# Nanobody substitutions against a CBS domain-containing protein

Target, a CBS domain-containing protein from Planctomycetota: MLEAKDIMTKQVVCIKKDTPIFEAIRLMADNNITGIPVVKDDRTLVGMLSEQDVLRLFHTYDDEKDRTVNDFMTQPAIHFEEHELLLDVCYCLRDNSIRRVPVTSNGKVTGVISRSDILKCIIKQAEKNNLQKAGKSK

Starting nanobody, numbered sequentially rather than by an antibody scheme: EVQLVESGGGLVQAGESLRLSCAASGSISSSRPAGWYRQPPGKQREGVAAIHDEVLAAYAESVKGRFAISKANAKNTVYLQMNSLRPEDTAVYYCKVRFGSQPYWGQGTQVTVSS

Backbone model:
């Protein structure tokens, strides 16, 4: 029924592969996000940097502090085109234990979908059903 | 590497039915998401139906009640039963299966519905 574009968050924080890794970690922490799409200048998706990708820096910071996102990012990035069905996205997030996926149009990032976006959709549907049930009890 | 081959397309009249098949070269399981998409002439590819597990299916509003997606895991095949076809259902139909996190697409099969 719903497509990825129907529920995606359109305000997407993105980074480039040459971004210093510490800057990327600061962005994730400051924005309370678990993953950031890695893009080219034209927003073409090239990878995904997640909190899991950078956990090793807890032990190795002094050795790797000068590295970039390119050294840590996941390639290829798990992503969906805008027209793909939301059911497919939901099970991908569940089955791969991931929290966010980029949404693209012709390979360029236009949004992200998180588990929180899906939960908000479920809540909206439940509230709509309750209002319809109350309206019909007349 | 997984290859997907669609079949069952063709030219039919409005109101008729077609059954599309998508044979996968690799094992598909009840937990692997599978779906059908279509690209109408001059338009972007759009989702038609998706299935996950044995019974969890979703459909585009334009096909709900007319189309049914199913999987036969023993045959590594995904099906799309298309009933009460309309001219606006004319498109190239593609199957998609995800293995791990990677989508695999078929080459497409043409469905043409004449009025």
């Amino acid at each position: 029924m719903l497509e990825a574009k129907d529920i995606m968050t359109k305000q997407v924080v993105c980074i480039k592969k040459d971004t210093p890794i510490f800057e990327a970690i600061r962005l994730m922490a400051d924005n309370n996000i678990t993953g950031i799409p890695v893009v080219k200048d034209d927003r073409t998706l090239v990878g995904m940097l997640s909190e899991q990708d950078v956990l090793r820096l807890f032990h190795t910071y002094d050795d790797e502090k000068d590295r970039t996102v390119n050294d840590f990012m996941t390639q290829p990035a798990i992503h969906f085109e805008e027209h793909e069905l939301l059911l497919d996205v939901c099970y991908c997030l569940r089955d791969n234990s991931i929290r966010r996926v980029p949404v693209t149009s012709n390979g360029k990032v236009t949004g992200v979908i998180s588990r929180s976006d899906i939960l908000k959709c479920i809540i909206k549907q439940a509230e709509k059903n309750n209002l319809q049930k109350a309206g019909k009890s007349k | 590497e997984v290859q997907l081959v669609e079949s069952g397309g063709g030219l039919v009249q409005a109101g008729e039915s077609l059954r599309l098949s998508c044979a996968a070269s690799g094992s598909i399981s009840s937990s692997r998401p599978a779906g059908w998409y279509r690209q109408p002439p001059g338009k972007q590819r759009e989702g038609v139906a998706a299935i996950h597990d044995e019974v969890l299916a979703a459909y585009a509003e334009s096909v709900k009640g007319r189309f049914a997606i199913s999987k036969a895991n023993a045959k590594n095949t995904v099906y799309l039963q298309m009933n009460s076809l309309r001219p606006e259902d004319t498109a190239v139909y593609y199957c998609k299966v995800r293995f791990g996190s990677q989508p695999y697409w078929g080459q497409g099969t043409q469905v043409t519905v004449s009025s």

All structures and effects here are computed rather than measured, with each outcome drawn from a comparison of predicted interfaces.

## Round 1: I51L + A58T

This pair is predicted to leave binding about the same, so the starting design stays. Both positions lie in the binder's CDR2, where A58 rests against target L87 and I51 only grazes it. The variant cannot be placed on the target with confidence, so its contacts offer no explanation.

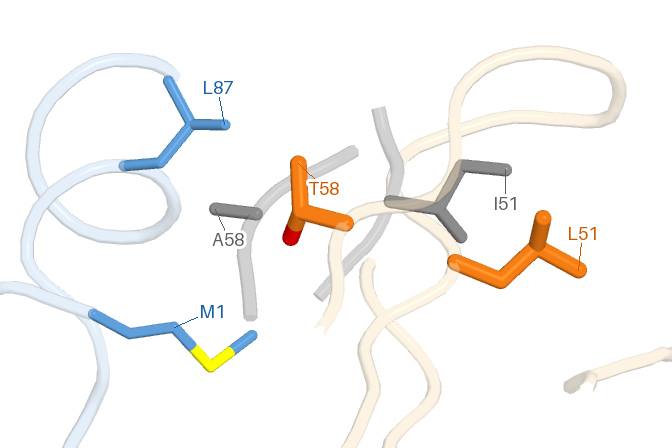
I51L + A58T near target M1 and L87, with old side chains in gray, new ones in orange and target residues in blue. Here and below, any dashes link polar atoms that lie close in one sampled model; some don't hold up in repeat predictions, and the text doesn't count them.

## Round 2: R32Q + S101W

These substitutions are predicted to improve binding, and both are carried forward. Position 32, in CDR1, makes no lasting contact as either residue. In CDR3, S101 touches only target I78, whereas tryptophan covers P76 as well and forms a backbone-to-backbone hydrogen bond with target H79. Elsewhere, binder A60 meets target M1, and binder A58 loosens from L87. A broad ring suits the nonpolar proline and isoleucine, making W101 the likelier contributor, though the pair is not separated.

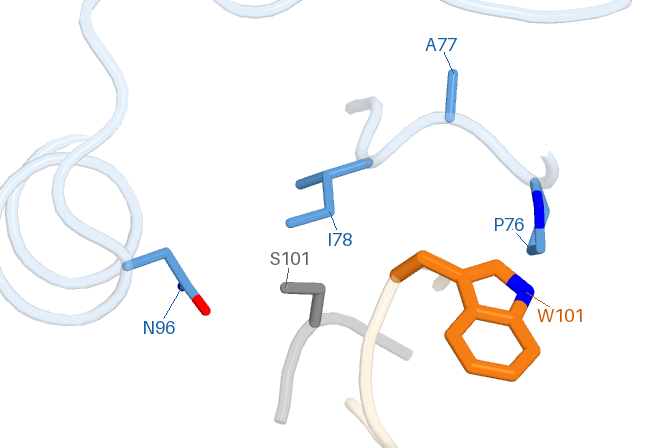
S101W beside target P76, A77, I78 and N96.

## Round 3: D53A + R98F

Predicted binding is severely impaired, and the pair is dropped. D53, in CDR2, only brushes target R94. R98, in CDR3, does much more: it hydrogen-bonds to the backbone of target H79, lies against F80 and forms a salt bridge with E84. Phenylalanine can supply neither polar interaction, a plausible cause, but the variant has no reliable placement to confirm it.

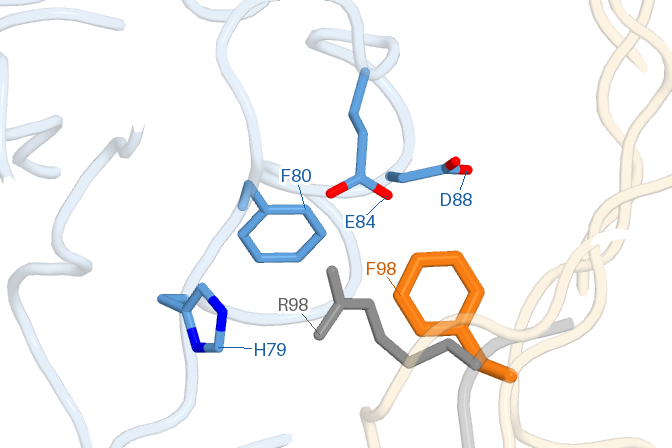
R98F near target H79, F80, E84 and D88.

## Round 4: W101I

Isoleucine is predicted to impair binding sharply, so W101 stays. No dependable complex emerges. Both residues are hydrophobic, which suggests that the tryptophan's size and flat shape matter against target P76 and I78.

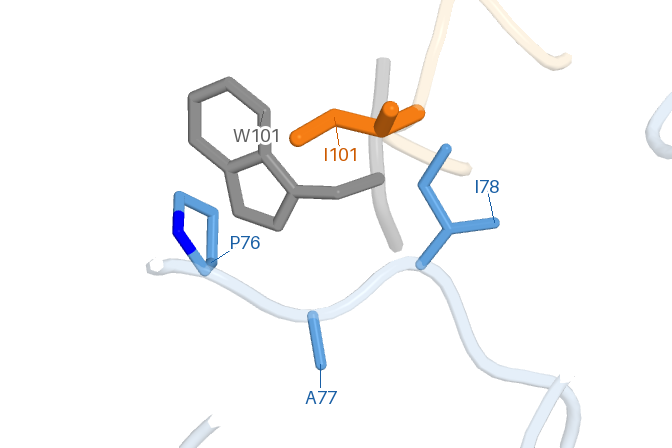
W101I near target P76, A77 and I78.

## Round 5: H52Y + P103A

An improvement in binding is predicted, and this becomes the best design so far. In CDR2, H52 contacts only target Y91. Tyrosine reaches L87 and D88 too, hydrogen-bonding to both the side chain and backbone of D88. Its ring and hydroxyl seem well matched to this partly nonpolar, partly acidic helix.

In CDR3, alanine largely gives up proline's contact with target E84, which binder W105 now touches. Binder Q44 also gains a hydrogen bond to target K5. The gain belongs to the two substitutions together.

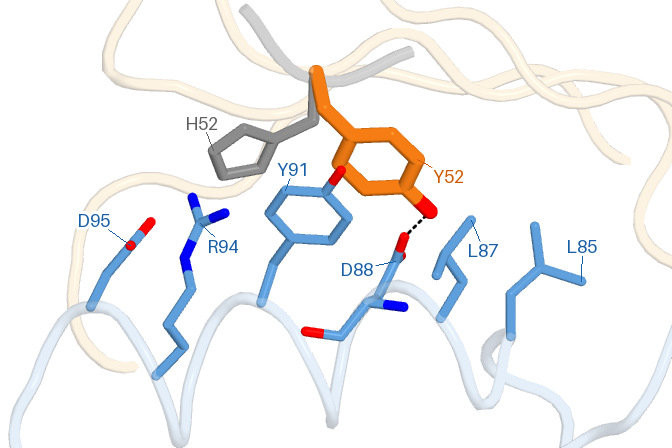
H52Y among target L85, L87, D88, Y91, R94 and D95.

## Round 6: Y59I + A103Y

Together these are predicted to impair binding, and neither is kept. CDR2 position 59 skims target M1 both before and after. Y103 adds contacts with target F80 and D88, including a hydrogen bond to the D88 backbone. However, binder R98 loses its hold on target H79, F80 and E84 and bonds to the backbone of Y91 instead. The bulky tyrosine may displace the arginine, costing more than it adds.

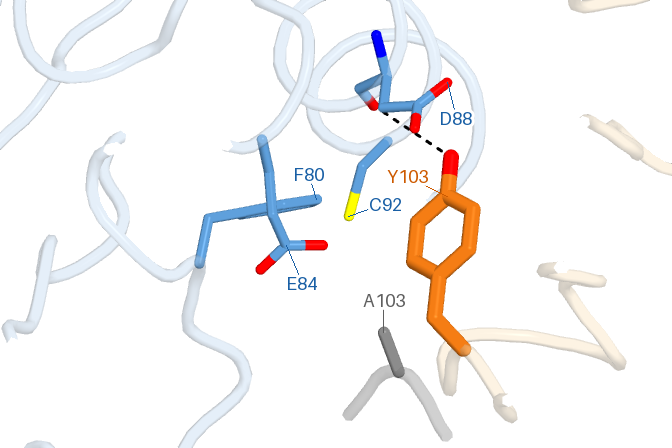
A103Y near target F80, E84, D88 and C92.

## Round 7: W101I

On the updated design, this substitution is again predicted to impair binding greatly and is rejected. W101 now lies against target P76, I78 and H79. Isoleucine touches I78 and N96 and loses the backbone bond to H79. The whole nanobody shifts, with its Y52 leaving target D88 for R94 and D95, so W101 probably helps fix the binding orientation.

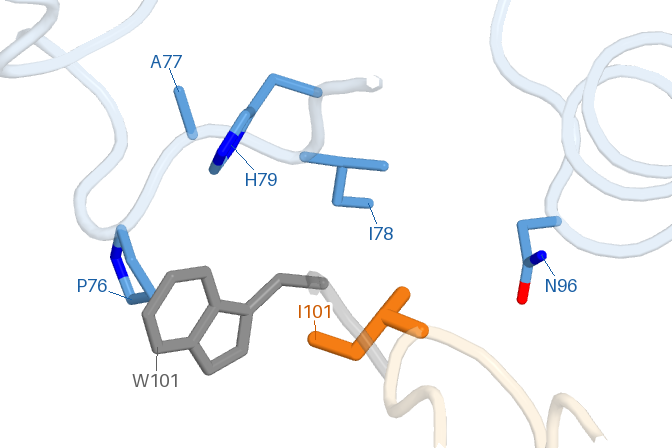
W101I with target P76, A77, I78, H79 and N96.

## Round 8: Y52W + R98K

The prediction is a large loss of binding, so Y52 and R98 remain. The variant's position is too uncertain to show contacts. Tryptophan lacks the hydroxyl that suits target D88. Lysine keeps the positive charge but lacks arginine's flat, branched tip, which may be needed to engage target H79 and E84 at once. Either change could be responsible.

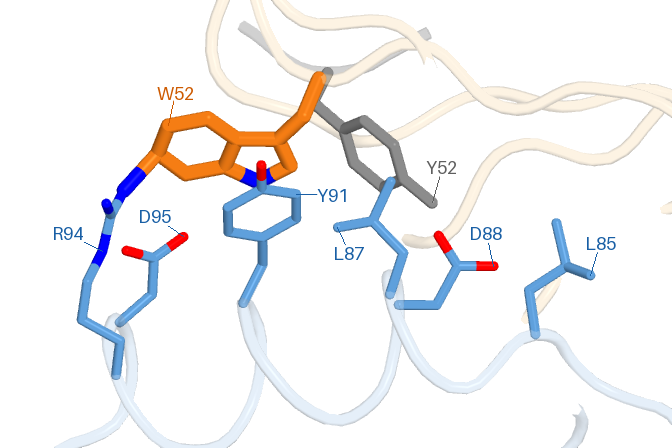
Y52W near target L85, L87, D88, Y91, R94 and D95.

## Round 9: D53W + K96Y

Little change in binding is predicted, and the best design so far stands. W53 makes firm contact with target Y91, which D53 only grazes. In CDR3, K96 trades salt bridges with target E84 and D88 for a tyrosine hydrogen bond to D88, while binder P33 also meets D88. The new contacts may offset the lost charge pairs.

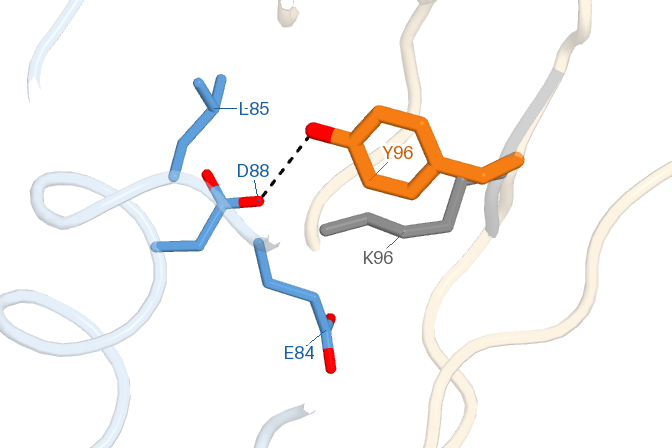
K96Y beside target E84, L85 and D88.

## Round 10: W101M

Methionine is predicted to impair binding severely and is discarded. The complex cannot be modelled with confidence. A slender, flexible chain is probably a poor replacement for a rigid ring spread across target P76, I78 and H79.

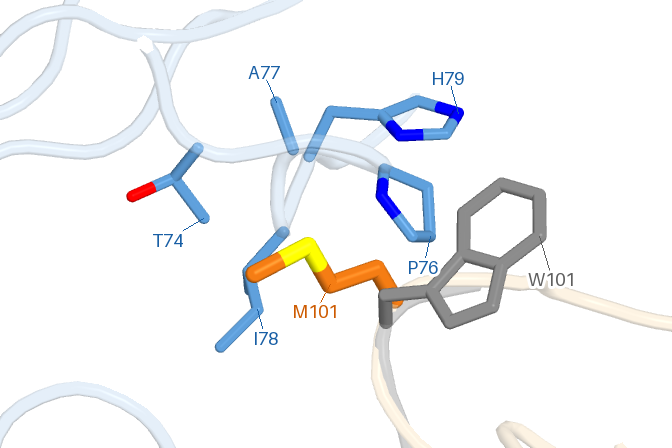
W101M laid onto the earlier design's pose, near target T74, P76, A77, I78 and H79.

## Round 11: R98Y

This single substitution is predicted to weaken binding drastically, so arginine stays. There is no trustworthy pose to inspect, but this time position 98 is isolated. Tyrosine might sit against target F80, yet it cannot form the salt bridge with E84. Since the lysine variant also fares badly, albeit with a second change, arginine's shape may matter along with its charge.

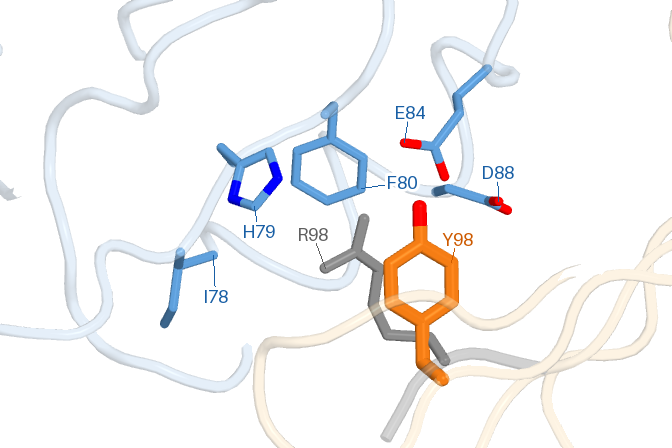
R98Y laid onto the earlier design's pose, near target I78, H79, F80, E84 and D88.

## Round 12: Q102R

Arginine here is predicted to improve binding and is carried forward. Old and new CDR3 side chains alike make only glancing contact with target H79, and binder W105 loses its contact with target E84. The contacts do not explain the gain.

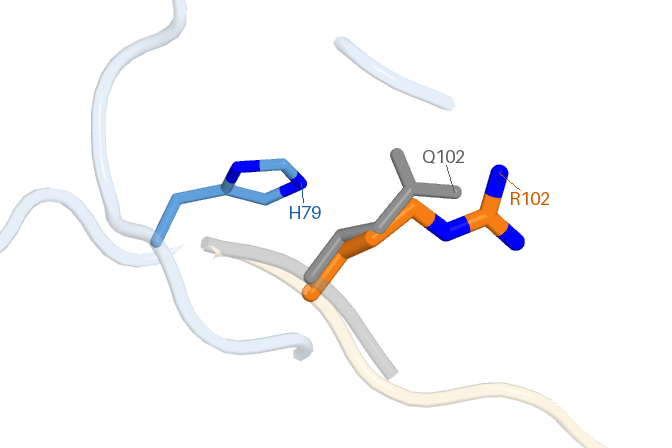
Q102R beside target H79.

## Round 13: W101I

With R102 present, isoleucine is predicted to impair binding, though less steeply than before, and is not adopted. It preserves contact with target P76 and I78 but loses both the contact and the backbone bond with H79. The smaller side chain apparently covers too little of this loop.

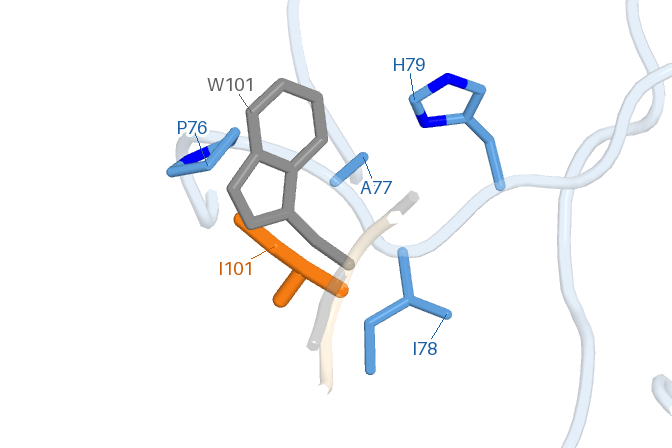
W101I against target P76, A77, I78 and H79.

## Round 14: P33S + W101I

Predicted binding declines, and both substitutions are set aside. In CDR1, serine just reaches target D88, whereas proline has no stable contact. I101 holds only target I78, giving up P76 and H79. Binder D53 gains a salt bridge with target R94 and binder R45 meets H83, but these gains seem not to make up for the tryptophan.

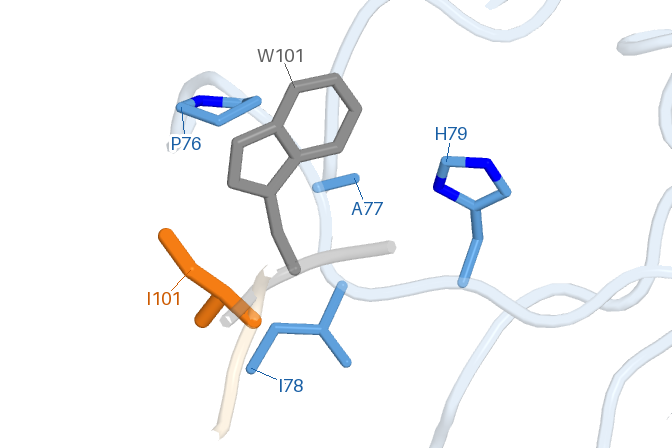
W101I near target P76, A77, I78 and H79.

## Round 15: D53H + W101L

This pair is predicted to impair binding heavily and is rejected. No convincing placement is found. D53 has no consistent target contact in the best design so far, so suspicion falls on the loss of W101 from target P76, I78 and H79, although histidine may contribute.

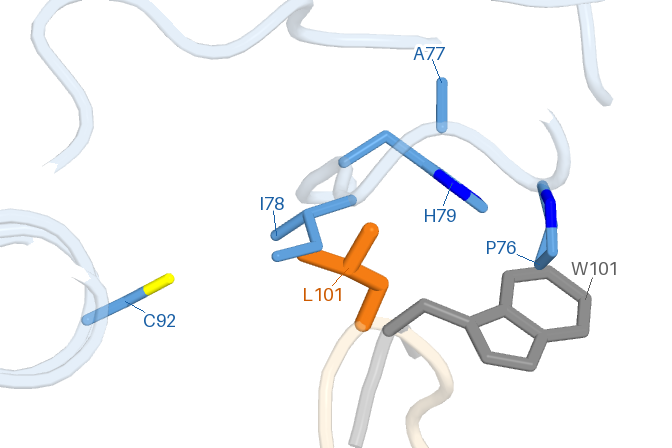
W101L laid onto the earlier design's pose, near target P76, A77, I78, H79 and C92.

## Round 16: A58Y

Tyrosine is predicted to improve binding and joins the best design so far. In CDR2, A58 hardly reaches target M1 and L87. Y58 settles against L87 and Y91 and hydrogen-bonds to Y91, apparently filling space that alanine leaves empty. Binder D53 also forms a salt bridge with target R94, though it comes close to the like-charged D95.

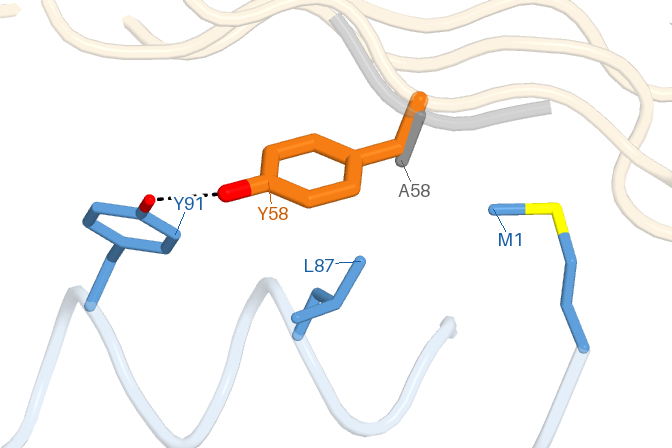
A58Y beside target M1, L87 and Y91.

## Round 17: G100V + W101I

Binding is predicted to stay roughly level, so the pair is not adopted. In CDR3, G100 has no regular contact, but valine leans on target I78. I101 touches target P76 and keeps the backbone bond to H79. The two smaller side chains may share the surface that tryptophan covers alone.

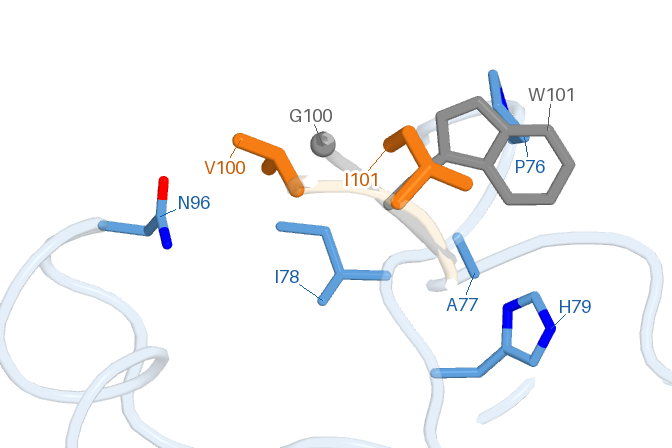
G100V + W101I near target P76, A77, I78, H79 and N96.

## Round 18: W101L

Leucine is predicted to impair binding, and W101 is retained. L101 keeps the contacts with target P76 and I78 and even the backbone bond to H79, but no longer lies against H79. That bond thus appears insufficient without broad side-chain coverage.

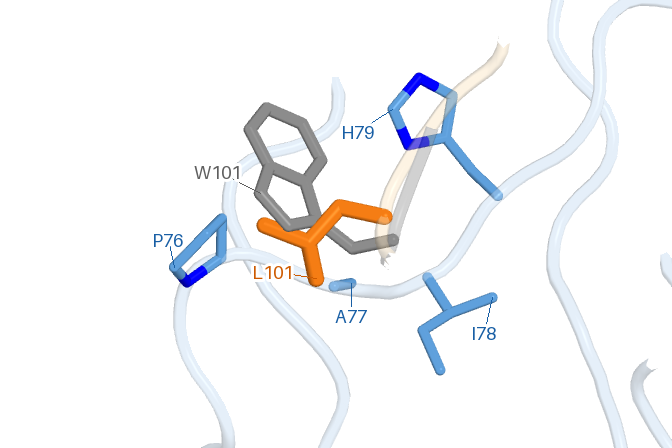
W101L against target P76, A77, I78 and H79.

## The best design

The best design overall, from round 16, carries R32Q + H52Y + A58Y + S101W + Q102R + P103A. It is predicted to bind far better than the starting nanobody, with moderate confidence in the modelled interface.

Its sequence: EVQLVESGGGLVQAGESLRLSCAASGSISSSQPAGWYRQPPGKQREGVAAIYDEVLAYYAESVKGRFAISKANAKNTVYLQMNSLRPEDTAVYYCKVRFGWRAYWGQGTQVTVSS

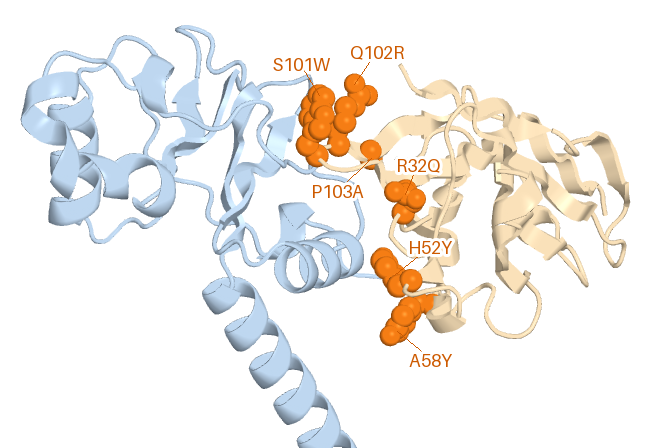
The whole final complex, with the target in pale blue, the binder in pale orange and side chains that differ from the start as orange spheres.

## What this target wants from a binder

The predictions favor broad coverage of the target loop at P76, I78 and H79, best supplied by binder W101 with its backbone bond to H79. Next to it, they favor arginine at binder position 98, linking target H79, F80 and E84. On the target helix bearing L87, D88 and Y91, they favor tyrosines at binder positions 52 and 58, which combine nonpolar contact with hydrogen bonding.

Binder K96 pairs with target E84 and D88, and binder D53 with R94, but the two can be replaced together at little predicted cost. Arginine is favored at binder position 102 for reasons the contacts do not reveal.

The predictions argue against replacing R98, and against aliphatic residues at binder position 101, which break even only alongside V100. Bulk at position 103 that could dislodge R98 also looks unfavorable, though it is tested only in a pair.